Changing a minibinder against a SnoaL-like protein

The binder covers a stretch of beta sheet and its neighbouring loops on a SnoaL-like protein from Panacagrimonas perspica, a surface that mixes aromatic, aliphatic and charged side chains. The binder is an 88-residue miniprotein that lays two helices against it. All structures and binding outcomes here are computed, not measured.

Target sequence: MSVNTNADRIARDFFAAFRSGDVRSMTSLCDERATIRHVAGDFPRTQRFERSEGHVVSIGRTLWTEMLTSFETLEHRVLWVESDADGNCACSVEMKGVQTRPYAGIPSRGGRMDLPVLYLFKHNDAGKISEIAAYWDGREMRRQLAAVA

Starting binder: DDEDDDDEKRKLRDDALKELKKFYFKMKKEADELKEILDEVEEDEDDEDDEDDEEEAEELKEEIKFMLVELEQMEKVIKRFRKKYKQR

The predicted pose of the binder on its target:
Amino acid sequence: MSVNTNADRIARDFFAAFRSGDVRSMTSLCDERATIRHVAGDFPRTQRFERSEGHVVSIGRTLWTEMLTSFETLEHRVLWVESDADGNCACSVEMKGVQTRPYAGIPSRGGRMDLPVLYLFKHNDAGKISEIAAYWDGREMRRQLAAVA
Amino acid sequence: DDEDDDDEKRKLRDDALKELKKFYFKMKKEADELKEILDEVEEDEDDEDDEDDEEEAEELKEEIKFMLVELEQMEKVIKRFRKKYKQR
Repeated sequence: MSVNTNADRIARDFFAAFRSGDVRSMTSLCDERATIRHVAGDFPRTQRFERSEGHVVSIGRTLWTEMLTSFETLEHRVLWVESDADGNCACSVEMKGVQTRPYAGIPSRGGRMDLPVLYLFKHNDAGKISEIAAYWDGREMRRQLAAVA
Repeated sequence: DDEDDDDEKRKLRDDALKELKKFYFKMKKEADELKEILDEVEEDEDDEDDEDDEEEAEELKEEIKFMLVELEQMEKVIKRFRKKYKQR
């Protein structure tokens, strides 16, 4: 009766769909009221980009689509998944990609990113994702993408 | 050789905990910096002749509140990982 096994599978399915560019499948793994937050660890007073928090069915789909359209060879490699009986799941991911369009206010210079990202998922009793929080170093992302080949 | 899988999983887990702690301390440092800036702005609140400082203070309070919520969530995850690691 452990939610852990299903949570691990769901998290891996989420990133498999992300790798395939299948935003519809990513959304279908989530509860219809699911929320998402992107916490990039970059909160300068003078630079606040787009809203990074909202419902999966609107804001989340937009955030995922923007990333998928802004990077070629976008890859999320799951490094580990840990879950508990209360529906919490932590997932460490290596995120790679080559920028081809502006993203998060960063103009495209063909830069490459290779970043660790921590995903925290919460699951409800129906086995759906009810909450997503993604954490990464936004200053490092900006530094990597601004580097000129 | 098959026992290398367990060592590999442990190493990945340790690396993930280290990365999570890095995120936590980086965010904590940024929140502390914002608190210092807020303190400076609030010293000017006694001079009610600058409306821009009052608006800046409210924006800073909101940003700090958001970061503190996320720091609390990260603390819960770190504590949970530490517990699992210690048990096994």

Every replacement is in the binder, and each mutant is built from and compared with the best design so far.

What happens to binding with L to V at position 34, F to A at 66 and E to R at 70? L34 grazes target F43, F66 has no steady partner, and E70 lies against target V39, with a salt bridge to R37 and a hydrogen bond to Y135.

Result: Predicted binding deteriorates, and no reliable complex emerges. Arginine at 70 may repel target R37.

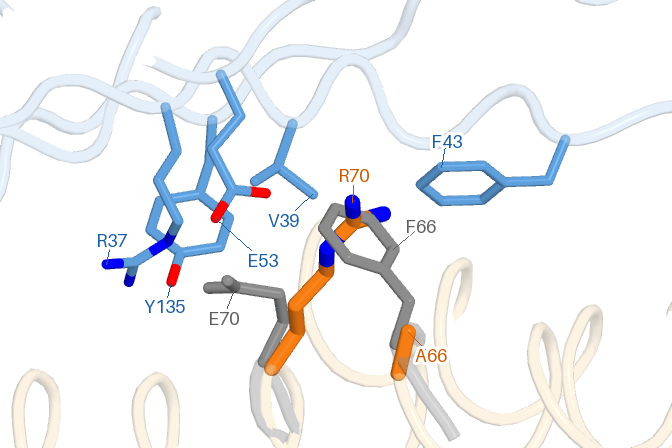
E to R at 70 and F to A at 66, overlaid on the earlier pose, with old side chains gray, new ones orange and target R37, V39 and Y135 blue. Only one of the repeated predictions is pictured each time, with dashes for its possible hydrogen bonds; some don't hold up in repeat predictions, and the text doesn't count them.

Do A to V at position 16, F to R at 23, L to E at 60 and M to I at 74 reduce binding? A16 touches target W80, F23 and M74 share target Y135, F23 also meets target W136, and L60 has no steady contact.

Result: Yes, they are predicted to reduce it. The binder's placement becomes uncertain, perhaps because a charge at 23 suits its aromatic surroundings poorly.

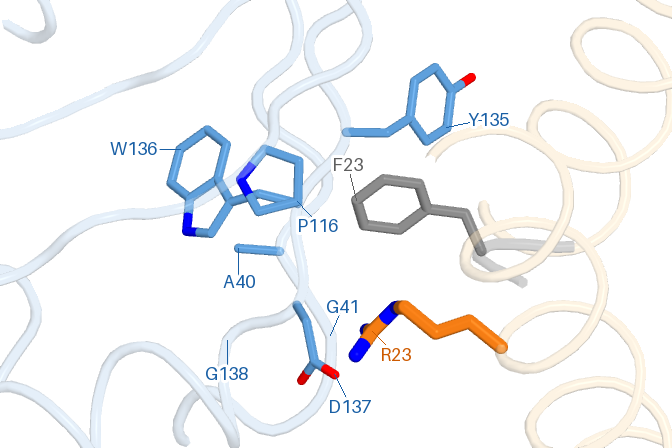
F to R at 23, near target Y135 and W136.

Would L to R at position 20, I to A at 37, E to L at 56 and E to A at 63 be a step backward? L20 rests on target L118, E56 pairs with target R45, and I37 and E63 brush target R45 and R48, respectively.

Result: Yes, modelled binding worsens, with no dependable pose. Burying arginine against a leucine is one plausible cost.

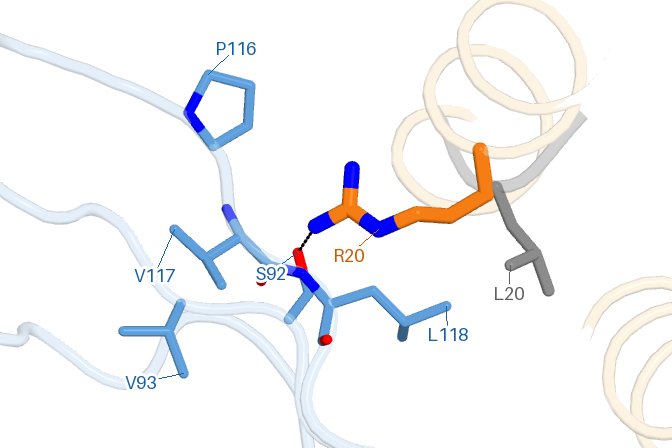
L to R at 20, near target P116 and L118.

Is the mutant with F to M at position 23, E to Q at 56, F to L at 66 and M to H at 74 better, worse or tied? F23 and M74 both lean on target Y135, while E56 pairs with target R45.

Result: Worse, by prediction, and its position is unresolved. Polar histidine may be a poor substitute in the packing at 74.

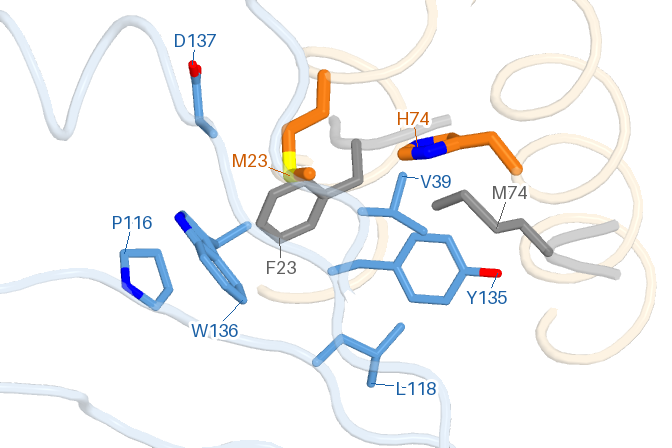
F to M at 23 and M to H at 74, near target L118 and Y135.

How does binding respond to R to N at position 13, E to R at 63 and R to L at 80? R13 has no steady partner, E63 skims target R48, and R80 forms a salt bridge with target D84.

Result: Computed binding stays about the same. R63 meets target F43, R48 and F49 and hydrogen bonds to the Q47 backbone, but L80 loses the salt bridge, so the effects may cancel.

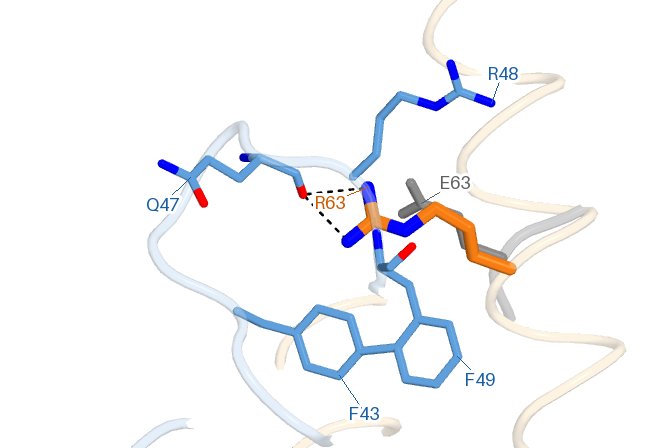
E to R at 63, near target F43, Q47, R48 and F49.

What happens with M to D at position 27, E to Q at 30, M to I at 67 and M to Y at 74? M27 covers target V39 and Y135, E30 pairs with target R139, M74 touches target Y135, and M67 lacks a steady contact.

Result: Predicted binding deteriorates, leaving no trustworthy pose. Putting a charge on a hydrophobic patch while removing a salt bridge could explain it.

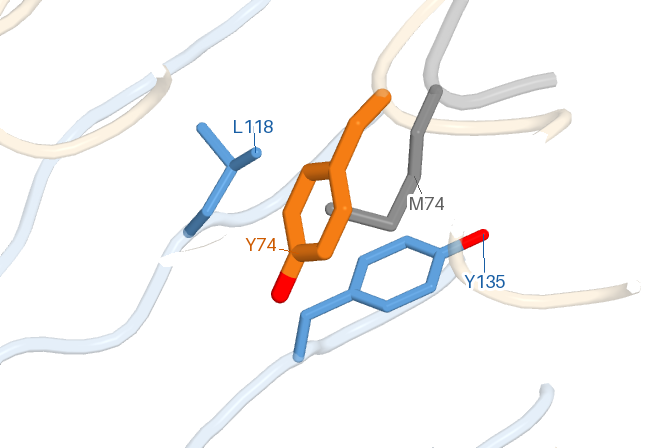
M to Y at 74, near target L118 and Y135.

Do E to D at position 56, E to A at 63 and F to I at 66 reduce binding? E56 pairs with target R45, while the other two make little contact.

Result: No, predicted binding roughly holds. A63 reaches target F43 and I66 target R51, perhaps offsetting the lost salt bridge and F23's lost contact with target Y135.

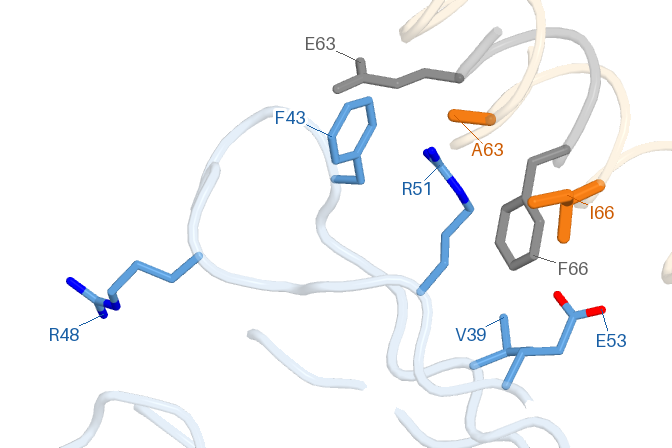
E to A at 63 and F to I at 66, near target F43 and R51.

Would A to I at position 16, E to Y at 19, L to F at 20 and Q to I at 73 be a step backward? A16 and L20 sit on target W80 and L118, respectively; E19 grazes target P116, and Q73 target R37 and Y135.

Result: Yes, modelled binding worsens, without a clear docking position. Three enlarged neighbours may crowd the sheet. The starting binder remains the best design so far.

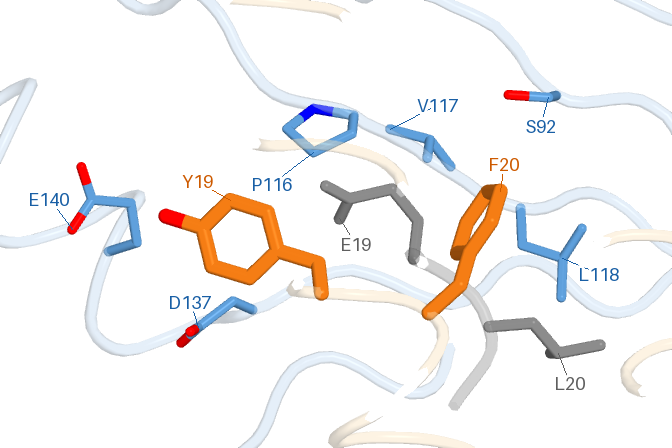
L to F at 20 and E to Y at 19, near target P116 and L118.

Is the mutant with L to I at position 20, F to Y at 23, K to T at 26 and E to M at 56 better, worse or tied? L20 touches target L118, F23 meets target Y135 and W136, and K26 and E56 pair with target D137 and R45.

Result: Better, by prediction, and all four replacements are kept. I20 adds target W80, Y23 hydrogen bonds to the target's P116 backbone, and binder E19 gains hydrogen bonds to target W80 and S92. A closer fit on the sheet may outweigh the lost salt bridges.

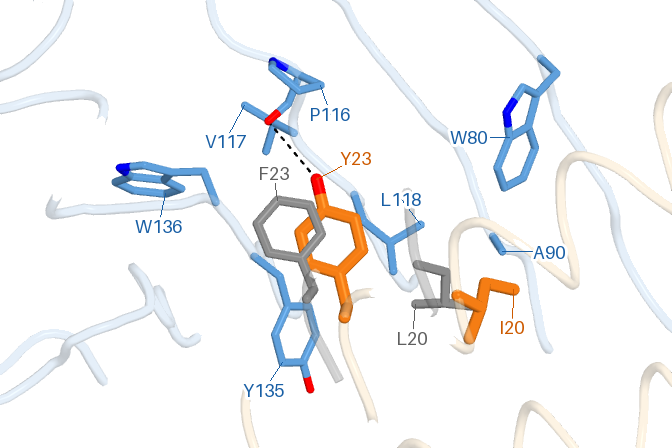
F to Y at 23 and L to I at 20, near target W80, P116 and L118.

How does binding respond to Y to M at position 23, I to Y at 37, Q to H at 73 and M to L at 74? Y23 bonds to target P116 and, like M74, touches target L118 and Y135; I37 and Q73 make little contact.

Result: Computed binding increases, and all four carry forward. M23 spans target L118, Y135 and W136, L74 keeps target Y135, Y37 hydrogen bonds to the target's R45 backbone, and binder E30 regains its salt bridge to target R139. No single replacement can be credited.

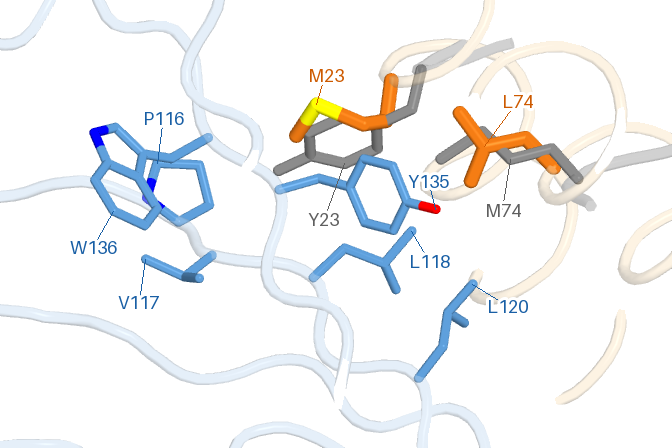
Y to M at 23 and M to L at 74, near target L118, Y135 and W136.

What happens with E to D at position 70, V to I at 77 and F to Y at 81? E70 bonds to target R37 and Y135, V77 touches target L120, and F81 rests on target E82 and A90.

Result: Predicted binding deteriorates sharply, and the pose becomes unreliable. Aspartate keeps the charge but may be too short to reach both partners.

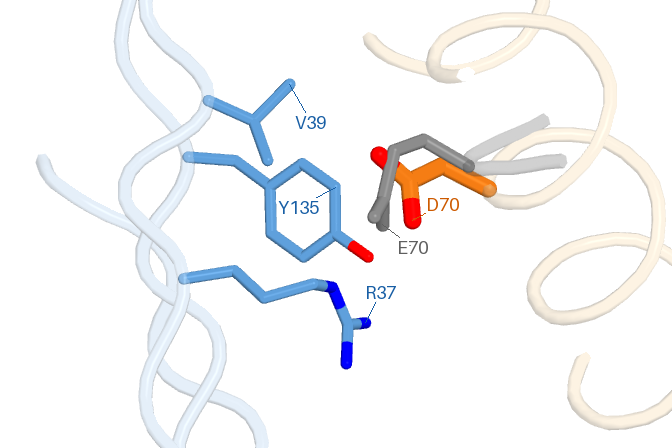
E to D at 70, overlaid on the earlier pose, near target R37, V39 and Y135.

Do L to R at position 12, M to I at 67 and E to M at 70 reduce binding? L12 has no steady partner, M67 now touches target V39, and E70 holds target R37 and Y135.

Result: Yes, the predicted loss is large, with no credible complex. Methionine cannot form glutamate's salt bridge, which probably contributes.

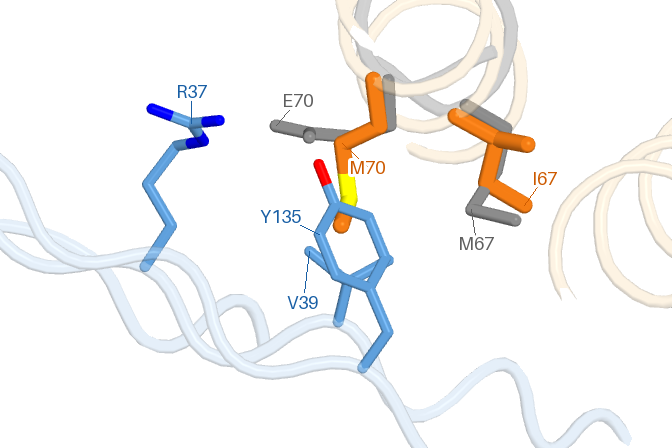
E to M at 70 and M to I at 67, overlaid on the earlier pose, near target R37, V39 and Y135.

Would L to K at position 12, A to L at 16, E to W at 30 and Y to R at 85 be a step backward? A16 touches target W80, E30 meets target G41 and R139, and the others lack steady contacts.

Result: Yes, modelled binding worsens. L16 adds target E82 and A90, and W30 covers target A40, G41 and D137, but the R139 salt bridge and binder E19's hydrogen bonds disappear. The added bulk may shift the helix.

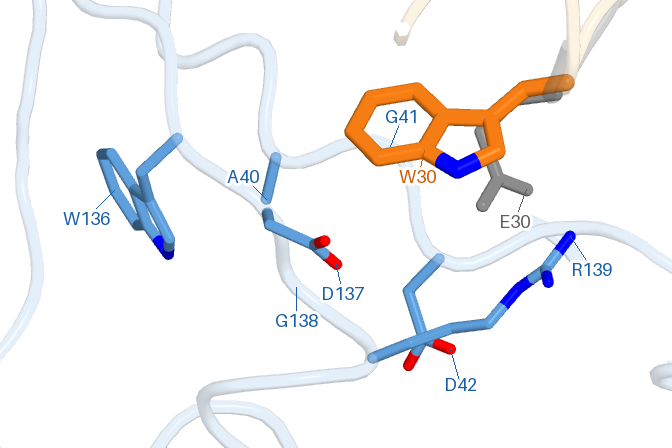
E to W at 30, near target G41, D137 and R139.

Is the mutant with M to R at position 23, E to Q at 33 and K to L at 84 better, worse or tied? M23 lies among target L118, Y135 and W136, while E33 and K84 pair with target R139 and E82.

Result: Worse, by prediction. R23 hydrogen bonds to the backbone of target V39 and W136, but this probably cannot repay the salt bridges lost at binder positions 30, 33 and 84.

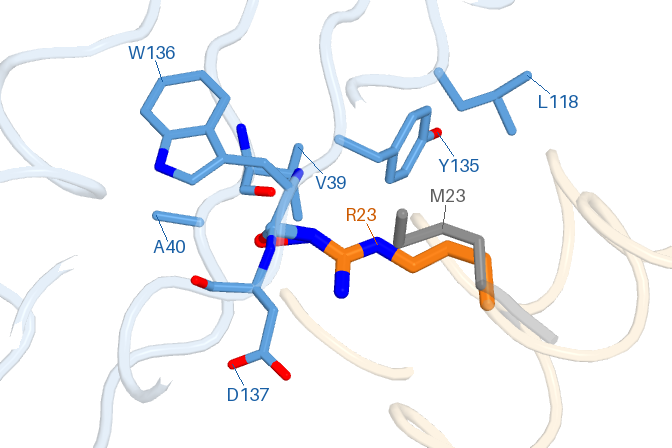
M to R at 23, near target V39, Y135 and W136.

How does binding respond to A to V at position 16 alone? The alanine touches target W80.

Result: Computed binding increases, and valine is kept. It touches both target W80 and E82, probably filling a small gap. The same replacement appeared earlier in a losing mutant, showing how companions can hide a useful change.

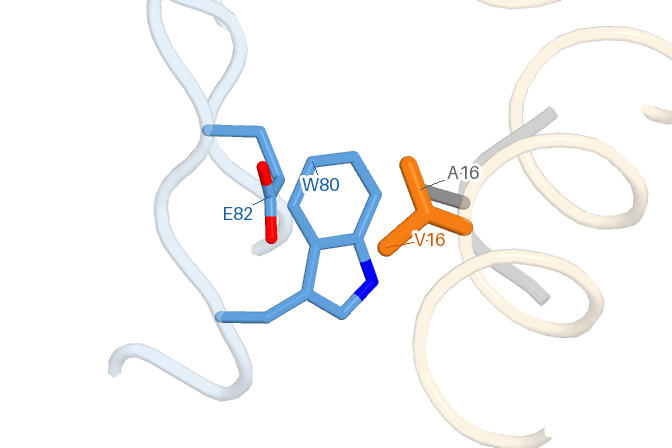
A to V at 16, near target W80 and E82.

What happens with E to N at position 19, Y to I at 37, L to P at 60 and F to Y at 81? E19 bonds to target W80 and S92, Y37 and L60 touch target F43, and F81 meets target E82 and A90.

Result: Predicted binding deteriorates greatly, and the binder cannot be placed reliably. Proline may disrupt the second helix.

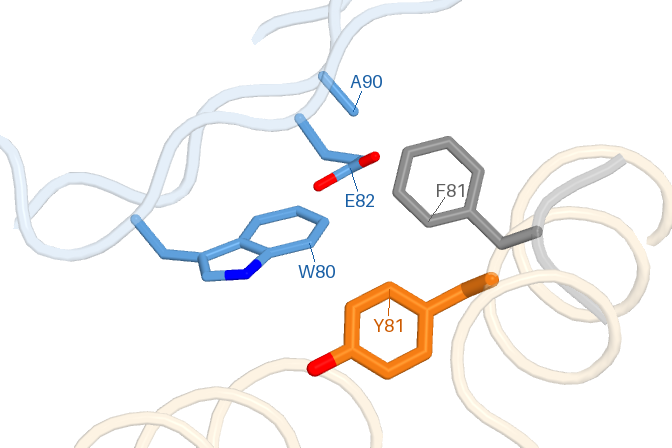
F to Y at 81, near target W80, E82 and A90.

Do M to F at position 23, F to Q at 66, E to L at 70 and R to N at 80 reduce binding? M23 contacts target L118, Y135 and W136, F66 touches target V39 and R51, and E70 and R80 pair with target R37 and D84.

Result: Yes, modelled binding falls steeply, with no convincing pose. Losing glutamate at 70 is again a likely contributor.

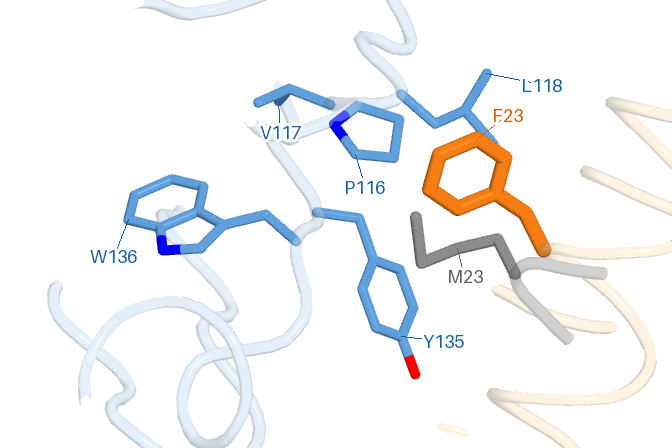
M to F at 23, near target L118, Y135 and W136.

Would E to F at position 19, V to E at 69 and R to S at 80 be a step backward? E19 hydrogen bonds to target W80 and S92, V69 has no steady partner, and R80 pairs with target D84.

Result: No, a predicted step forward, and all three are kept. F19 spreads over target W80, S92, P116, V117 and L118, while S80 hydrogen bonds to target D84 and D86. An aromatic ring may suit the largely nonpolar patch better than an acid.

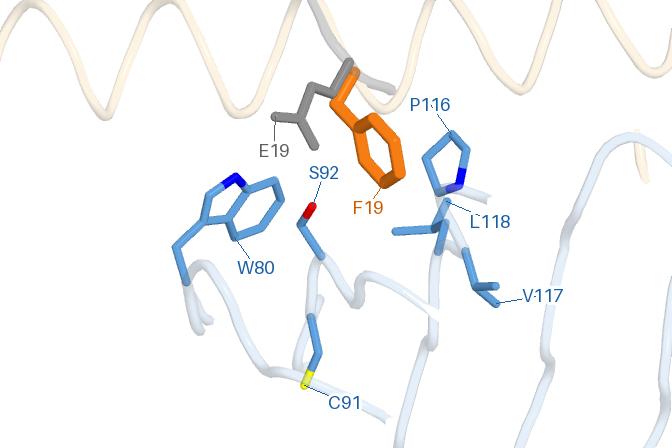
E to F at 19, near target W80, S92 and L118.

This mutant is the best overall, predicted to bind far better than the start: DDEDDDDEKRKLRDDVLKFIKKMYFTMKKEADELKEYLDEVEEDEDDEDDEDDEEMAEELKEEIKFMLEELEHLEKVIKSFRKKYKQR

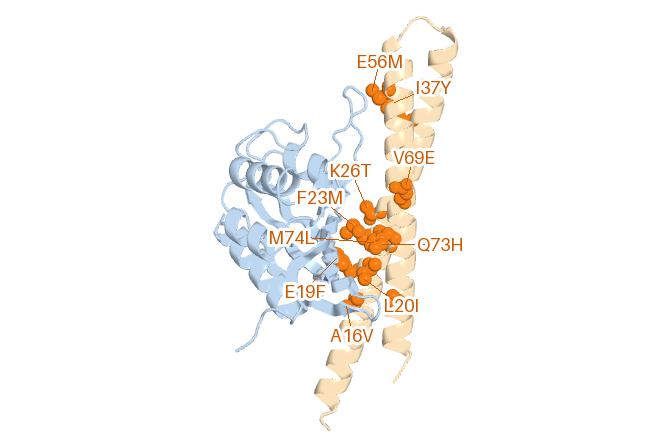
The final complex, with the target pale blue, the binder pale orange and side chains that differ from the start as orange spheres.

What does this target want from a binder? The predictions favor hydrophobic side chains of suitable size along the sheet: valine at 16 and phenylalanine at 19 around target W80, isoleucine at 20 on target L118, and methionines at 23 and 27 with leucine at 74 around target Y135. Binder V77 and F81 extend that packing, while L34, Y37, M56 and L60 gather around target F43.

They also favor glutamate at 70, bonded to target R37 and Y135. Every mutant lacking it fares worse, although none changes it alone. At the rim they favor acids at 30 and 33 facing target R139, serine at 80 by target D84, and lysine at 84 by target E82. With the caution due to combined replacements, they argue against charges at 20, 23 and 27, residues larger than valine at 16, rings at 74, tyrosine at 81 and proline within a helix.